The target is an iron-sulfur cluster biosynthesis family protein from Virgibacillus.

Target sequence: MKLAITESALERLQAVGANRYANLLLWYDIEGCGCGVNGVNRILFTNDMKDTYKKVDNNSDFCVWVPEQQMIFFAEEMTLERRGGLLRLKSASEMLNAFISPQSLLDFPEQIKS

Starting binder sequence: SAVEAMFVRMIRAANKTELGKVMMEVADPREKRLSPEEKLRLARLMLEHIEEQGFPAKHRKAAEKLRKIWEEKAAQ

Computed backbone of the complex, before any changes:
Amino acid sequence: MKLAITESALERLQAVGANRYANLLLWYDIEGCGCGVNGVNRILFTNDMKDTYKKVDNNSDFCVWVPEQQMIFFAEEMTLERRGGLLRLKSASEMLNAFISPQSLLDFPEQIKS
Amino acid sequence: SAVEAMFVRMIRAANKTELGKVMMEVADPREKRLSPEEKLRLARLMLEHIEEQGFPAKHRKAAEKLRKIWEEKAAQ
């Protein structure tokens, strides 16, 4: 599994979390507050590591991870790019998340703790 | 097994959110109550359920990857 991070996306990641976090977690968030019918592909800064996290190859100094049980909701090759004030996660065949706010990178779901 | 039968019932009754949760359980390497062959059968049932219910392409793509994982492991 591979994540290509564009230069503009990397600048945004560094602005949000470079001094506090070395790790990014790809997370499929299925626990909506009654809002979502489908899960949401997210990217999170984290200091908490679990044995089920698998390394994702990438072109940055960040370590990127994904829970092994969630890999099926991501693609083998993905791109993270910047679009205006938002980040965008996509693969060759689909847009995984078109609207990733910088604030959401620091919004830790309770499901990670279980 | 009894565990597989429980999962079969959960899959057949699942909405989109519930099915995603069951997919993560079957994909979890720490789930040891199911054999690779049982997990493969469950992945195939998920694909049938997705087709019958008309769930989004994201569900089908995930279930296809799950089937491929357990096809490979069951062949070992």

Every structure and every change in binding described here is the output of a computational model; none of it was measured in an experiment.

## Round 1: T17A

The first mutation was T17A, in helix 2 of the binder, and it is predicted to leave binding about the same. T17 had rested against the target's I30, a loop residue. The shorter alanine made only light contact with I30 and V37. Threonine's side chain is small to begin with, so there was probably little contact to lose. The working design kept T17.

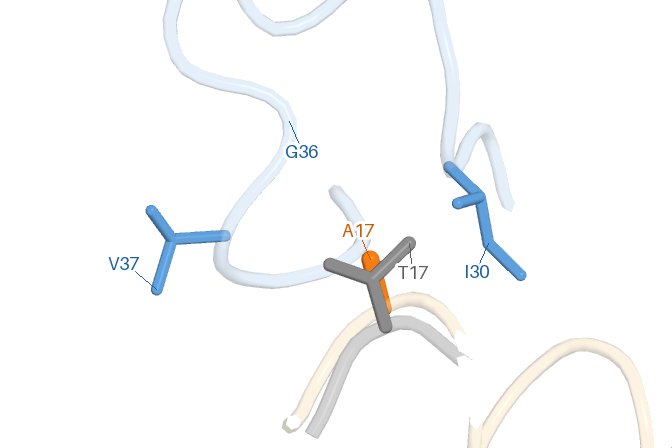
Close-up of T17A with the old side chain in gray, the new one in orange, and the target's I30, G36 and V37 in blue. In every panel, a dashed line is a polar contact in that particular model; the text counts only contacts that most of the models share.

## Round 2: K16P

K16P changed the neighboring position in helix 2, and it is predicted to improve binding. In the working design, the binder's K16 made only slight contact with the target's N38. P16 instead lay against V37, in the same target loop. Next door, the side chain of T17 gained an H-bond to the backbone of G36. A plausible reason for the gain is that a nonpolar side chain suits V37 better than a charged lysine does. P16 was carried forward.

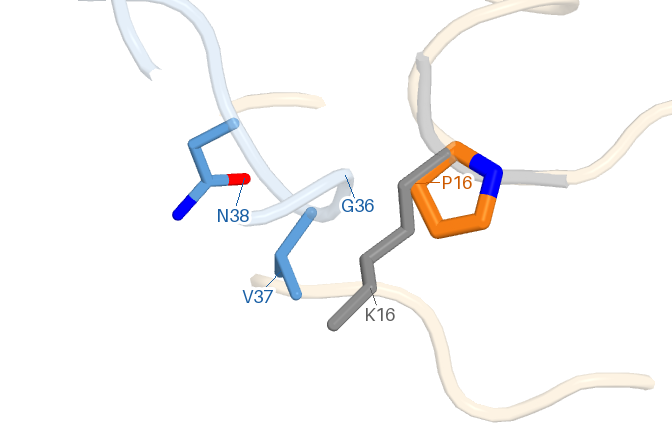
Close-up of K16P, with the target's G36, V37 and N38.

## Round 3: A62D

A62D put an acidic residue in helix 4 of the binder, and predicted affinity falls by a large margin. A62 had sat against the target's I72 and F73, two nonpolar residues at the end of a helix. With D62 the model gave no placement that could be trusted, so the new contacts cannot be read. The likely problem is a negative charge pushed toward a greasy surface that offers it no partner. A62 stayed.

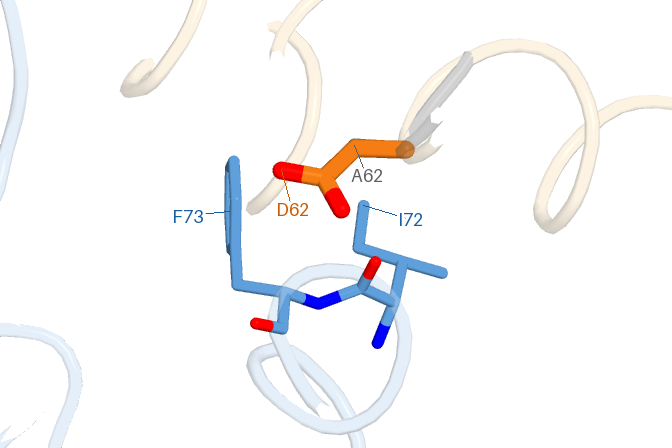
Close-up of A62D, with the variant laid onto the earlier design's pose, and the target's I72 and F73.

## Round 4: M24I

In M24I, one nonpolar residue of helix 2 replaced another, and the change is predicted to improve binding. M24 had reached across the target's I30, Q69, Q70 and F73. I24 touched fewer residues, keeping Q69 and F73, and the binder's T17 also lost its contact with I30. The contacts alone would not have foretold a gain. One possible reason is that isoleucine, less flexible than methionine, gives up less freedom on binding. I24 joined the working design.

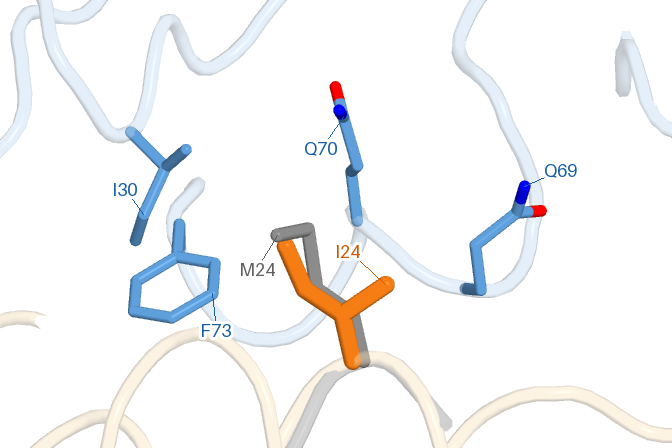
Close-up of M24I, with the target's I30, Q69, Q70 and F73.

## Round 5: K21N

K21N removed a positive charge from helix 2, and it is predicted to impair binding severely. K21 had done two jobs: its side chain lay along the target's I30, and its charge formed a salt bridge with E31. N21 kept the first contact and lost the second. Asparagine is polar but neutral, so the missing charge pairing with E31 is the probable cause. The working design kept K21.

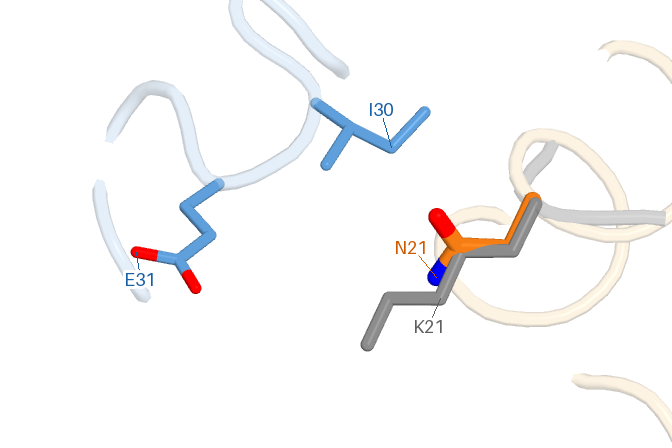
Close-up of K21N, with the target's I30 and E31.

## Round 6: I24A, K58V, H59R and A62G

This round combined I24A in helix 2 with K58V, H59R and A62G in helix 4, and predicted affinity falls by a large margin. Before the change, I24 lay against the target's Q69 and F73, K58 covered Y28 and formed an H-bond to N41, H59 lightly touched N38, and A62 met I72 and F73. The model could not settle the variant into a dependable position. Two of the mutations trimmed nonpolar side chains facing F73, which may have contributed, but nothing here separates the four. All were dropped.

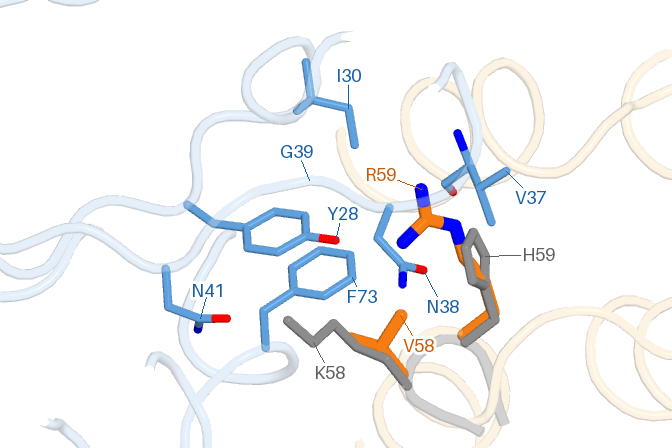
Close-up of K58V and H59R, with the variant laid onto the earlier design's pose, and the target's Y28, I30, V37, N38, G39, N41 and F73.

## Round 7: T17K

T17K returned to helix 2 with a longer, charged side chain, and predicted affinity stays about level. The H-bond from T17 to the backbone of the target's G36 disappeared. In exchange, K17 lay against I30, E31 and G36 and formed a salt bridge with E31. Elsewhere, the binder's K61 lost some of its contact with E94. The new charge pairing may simply have offset what was given up. T17 remained in the working design.

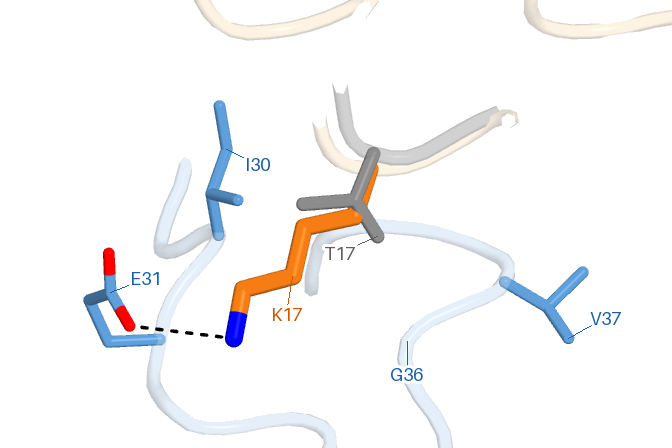
Close-up of T17K, with the target's I30, E31, G36 and V37.

## Round 8: G20N, D28S, P56E and A62T

Four mutations were made together: G20N in helix 2, D28S and P56E in loops, and A62T in helix 4. The combination is predicted to impair binding severely. In the working design, G20 sat close to the target's I30 and F73 with little contact, D28 lay by Q69, P56 by N38, and A62 against I72 and F73. No reliable placement emerged for the variant, so its contacts explain nothing, and the loss cannot be pinned on any one mutation. None was kept.

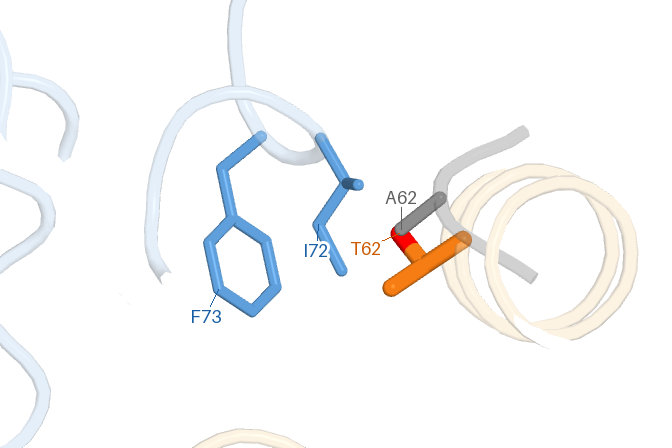
Close-up of A62T, with the target's I72 and F73.

## Round 9: G20L

G20L changed one of those positions by itself, and it is predicted to improve binding. Glycine has no side chain to offer, and G20 had only grazed the target's I30 and F73. L20 filled that space, touching Y28, I30, N38 and F73. The binder's P56 lost its contact with N38, and K61 lost some with E94. The likely reason for the net gain is the nonpolar surface that leucine buries among Y28, I30 and F73. L20 was carried forward.

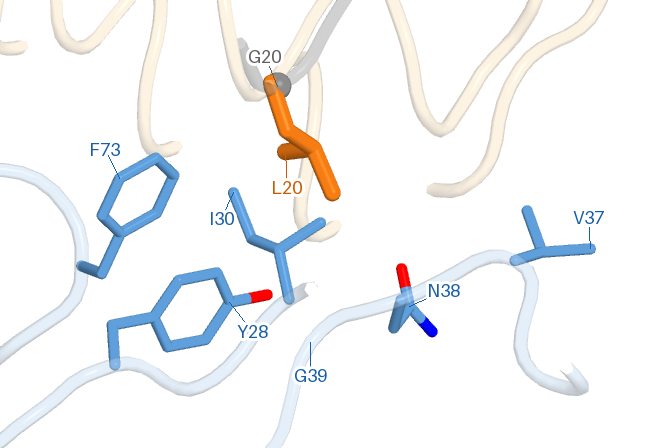
Close-up of G20L, with the target's Y28, I30, V37, N38, G39 and F73.

## Round 10: A62L

A62L enlarged the helix 4 alanine while keeping it nonpolar, and predicted affinity drops steeply. L62 still met the target's I72 and F73, so the direct contact survived. The surroundings did not: L20 let go of Y28 and I30, and M23 let go of F73. Two small gains, P29 against T52 and an H-bond from K65 to the backbone of I72, did not make up for this. Leucine is probably too bulky here and disturbs its neighbors. A62 stayed.

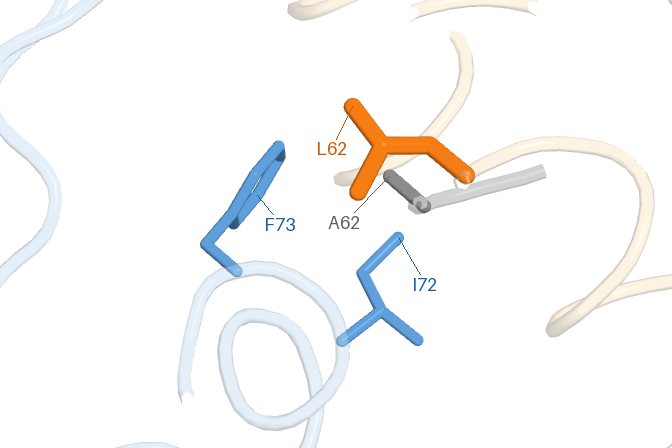
Close-up of A62L, with the target's I72 and F73.

## Round 11: M10R

M10R lay in helix 1 of the binder, and predicted binding is essentially unchanged. Neither M10 nor R10 had a lasting contact with the target. With the side chain away from the interface, swapping a nonpolar residue for a charged one had little to act on. The working design kept M10.

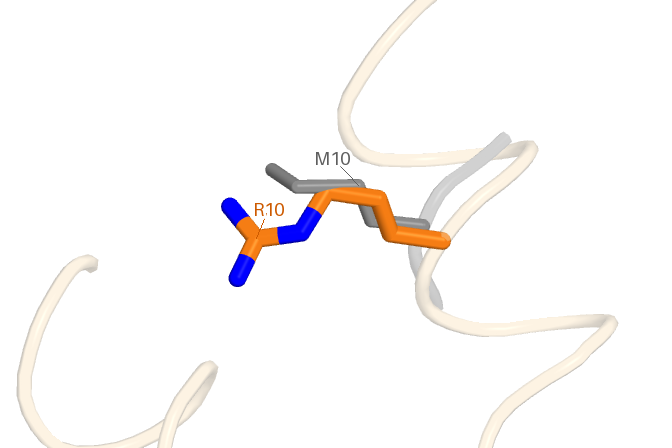
Close-up of M10R, where no target residue is close enough to be drawn.

## Round 12: E64L

E64L made the opposite kind of swap, charged to nonpolar, in helix 4, and it too is predicted to make no real difference. E64 had no steady contact with the target, and L64 found none. Even in a helix that carries several interface residues, a position facing elsewhere can matter little to binding. E64 stayed.

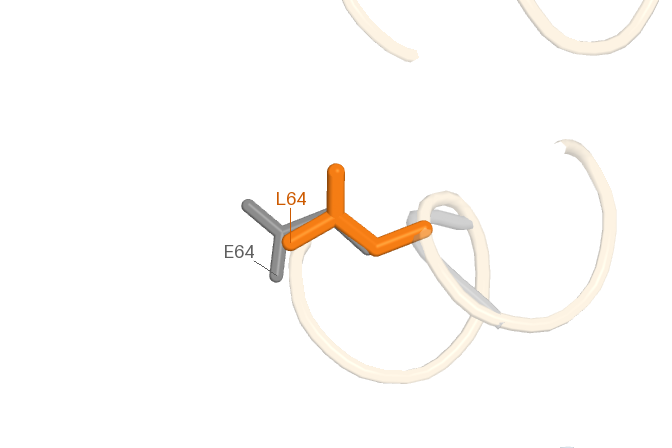
Close-up of E64L, where no target residue is close enough to be drawn.

## Round 13: M10R, I11V, T17K and V22I

M10R and I11V in helix 1 were combined with T17K and V22I in helix 2, and the set is predicted to improve binding. Only position 17 touched the target. The side chain of T17 had formed an H-bond to the backbone of G36; that of K17 formed H-bonds to the backbone of both C33 and G36 and also lay against V37. These contacts may have helped, yet T17K alone had made little difference in an earlier working design, and so had M10R. The gain therefore belongs to the set. All four were carried forward.

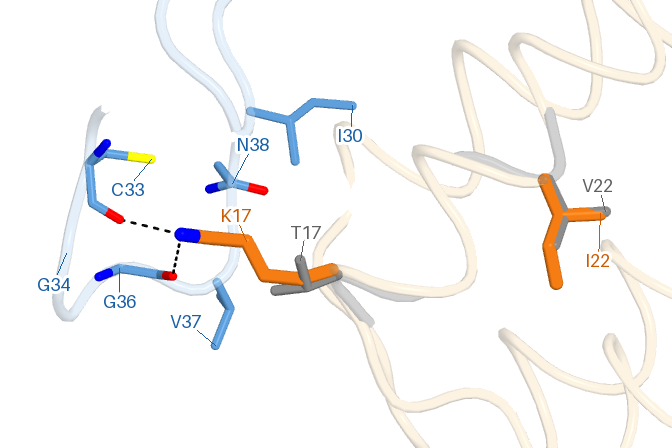
Close-up of T17K and V22I, with the target's I30, C33, G34, G36, V37 and N38.

## Round 14: K17I

K17I replaced the new lysine with a nonpolar residue, and predicted affinity is about the same. The H-bonds from K17 to the backbone of the target's C33 and G36 were lost. I17 instead lay against I30, G36, V37 and N38, while the binder's H59 exchanged its H-bond to N38 for one to the backbone of V37. Nonpolar contact seems to have paid for the lost polar contact. K17 was retained.

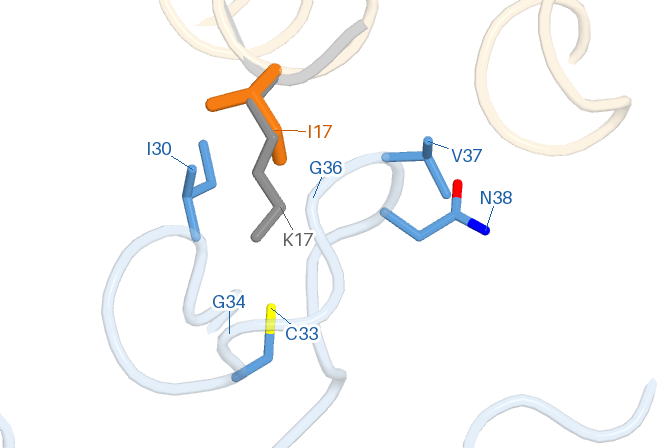
Close-up of K17I, with the target's I30, C33, G34, G36, V37 and N38.

## Round 15: P16F

P16F exchanged proline for a large aromatic residue in helix 2, and it is predicted to impair binding severely. F16 still rested on the target's V37, just as P16 had. Beside it, K17 lost its H-bond to the backbone of C33 and picked up a salt bridge with E31. Those changes look too modest to account for so large a loss; the size of phenylalanine may be a poor fit, but the contacts do not show it. P16 stayed.

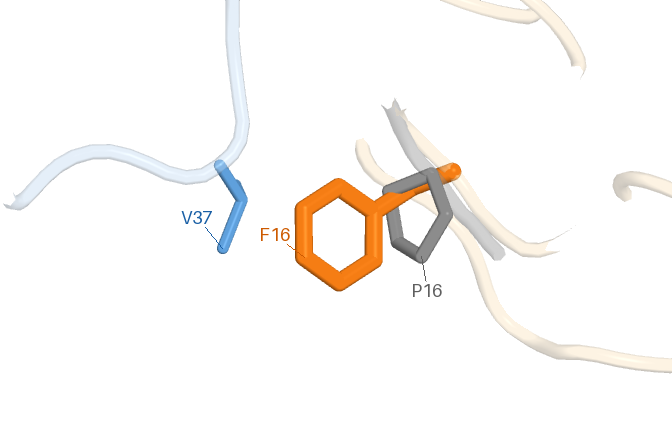
Close-up of P16F, with the target's V37.

## Round 16: A62I

A62I tried another larger nonpolar residue in helix 4, and predicted affinity falls clearly, though less than with leucine. I62 kept the contacts with the target's I72 and F73, and K65 gained an H-bond to the backbone of I72. Again the neighbors paid: L20 lost Y28 and F73, and M23 lost F73. As with leucine, extra bulk probably displaces side chains that were already well placed. A62 remained.

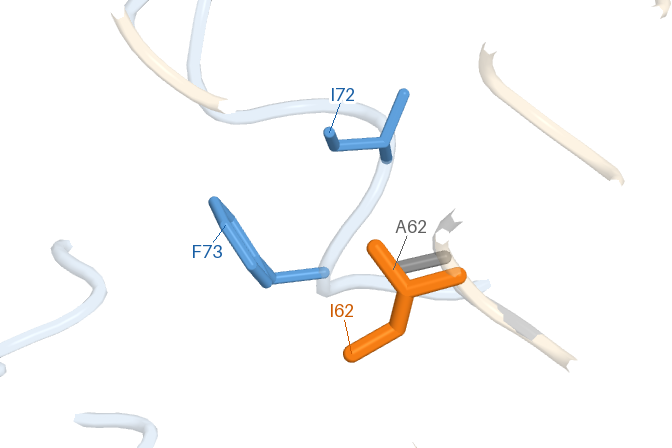
Close-up of A62I, with the target's I72 and F73.

## Round 17: K61R

K61R swapped one positive residue of helix 4 for another, and predicted binding holds steady. K61 had formed a salt bridge with the target's E94, on a strand, and R61 formed the same one. The charge was preserved, which probably explains why so little changed. The working design kept K61.

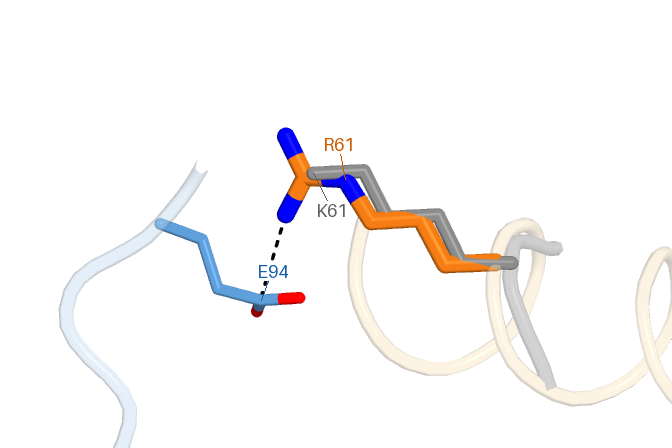
Close-up of K61R, with the target's E94.

## The final design

The best design overall is the one that emerged from round 13. It carries M10R, I11V, K16P, T17K, G20L, V22I and M24I, and its predicted affinity is far above that of the starting binder.

Final binder sequence: SAVEAMFVRRVRAANPKELLKIMIEVADPREKRLSPEEKLRLARLMLEHIEEQGFPAKHRKAAEKLRKIWEEKAAQ

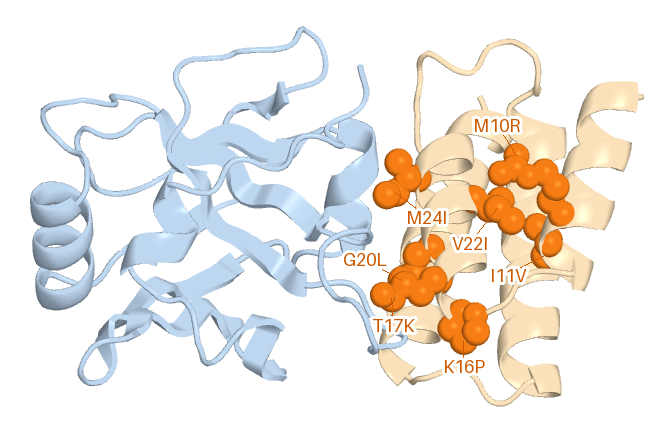
The whole final complex, with the target in pale blue, the binder in pale orange, and the side chains that differ from the start as orange spheres.

## What this target wants from a binder

The predictions favor a binder that lays helix 2 across the target's loop from I30 to N38 and its nearby F73, with helix 4 alongside. At position 20, a medium-sized nonpolar side chain is favored: leucine reached Y28, I30 and F73 where glycine could not. At position 24, isoleucine did better than methionine, while alanine was seen only in a group that failed to settle.

Charge matters where the target offers a partner. Position 21 wants lysine opposite E31, and neutral asparagine cost a great deal. Position 61 wants a positive charge facing E94, and lysine and arginine served equally well.

Size matters most at position 62, against I72 and F73. Alanine was best: leucine and isoleucine disturbed their neighbors, aspartate brought an unwelcome charge, and glycine and threonine appeared only in groups that did badly. At position 16, beside V37, the predictions favor compact proline over lysine and warn against phenylalanine.

Position 17 is forgiving. Threonine, alanine, lysine and isoleucine gave similar predictions when changed alone, so it is a poor place to expect large gains. Positions 10 and 64, away from the target, made little difference on their own. M23, A27, P29, R30 and K65 also touch the target but were never varied, so their importance remains open.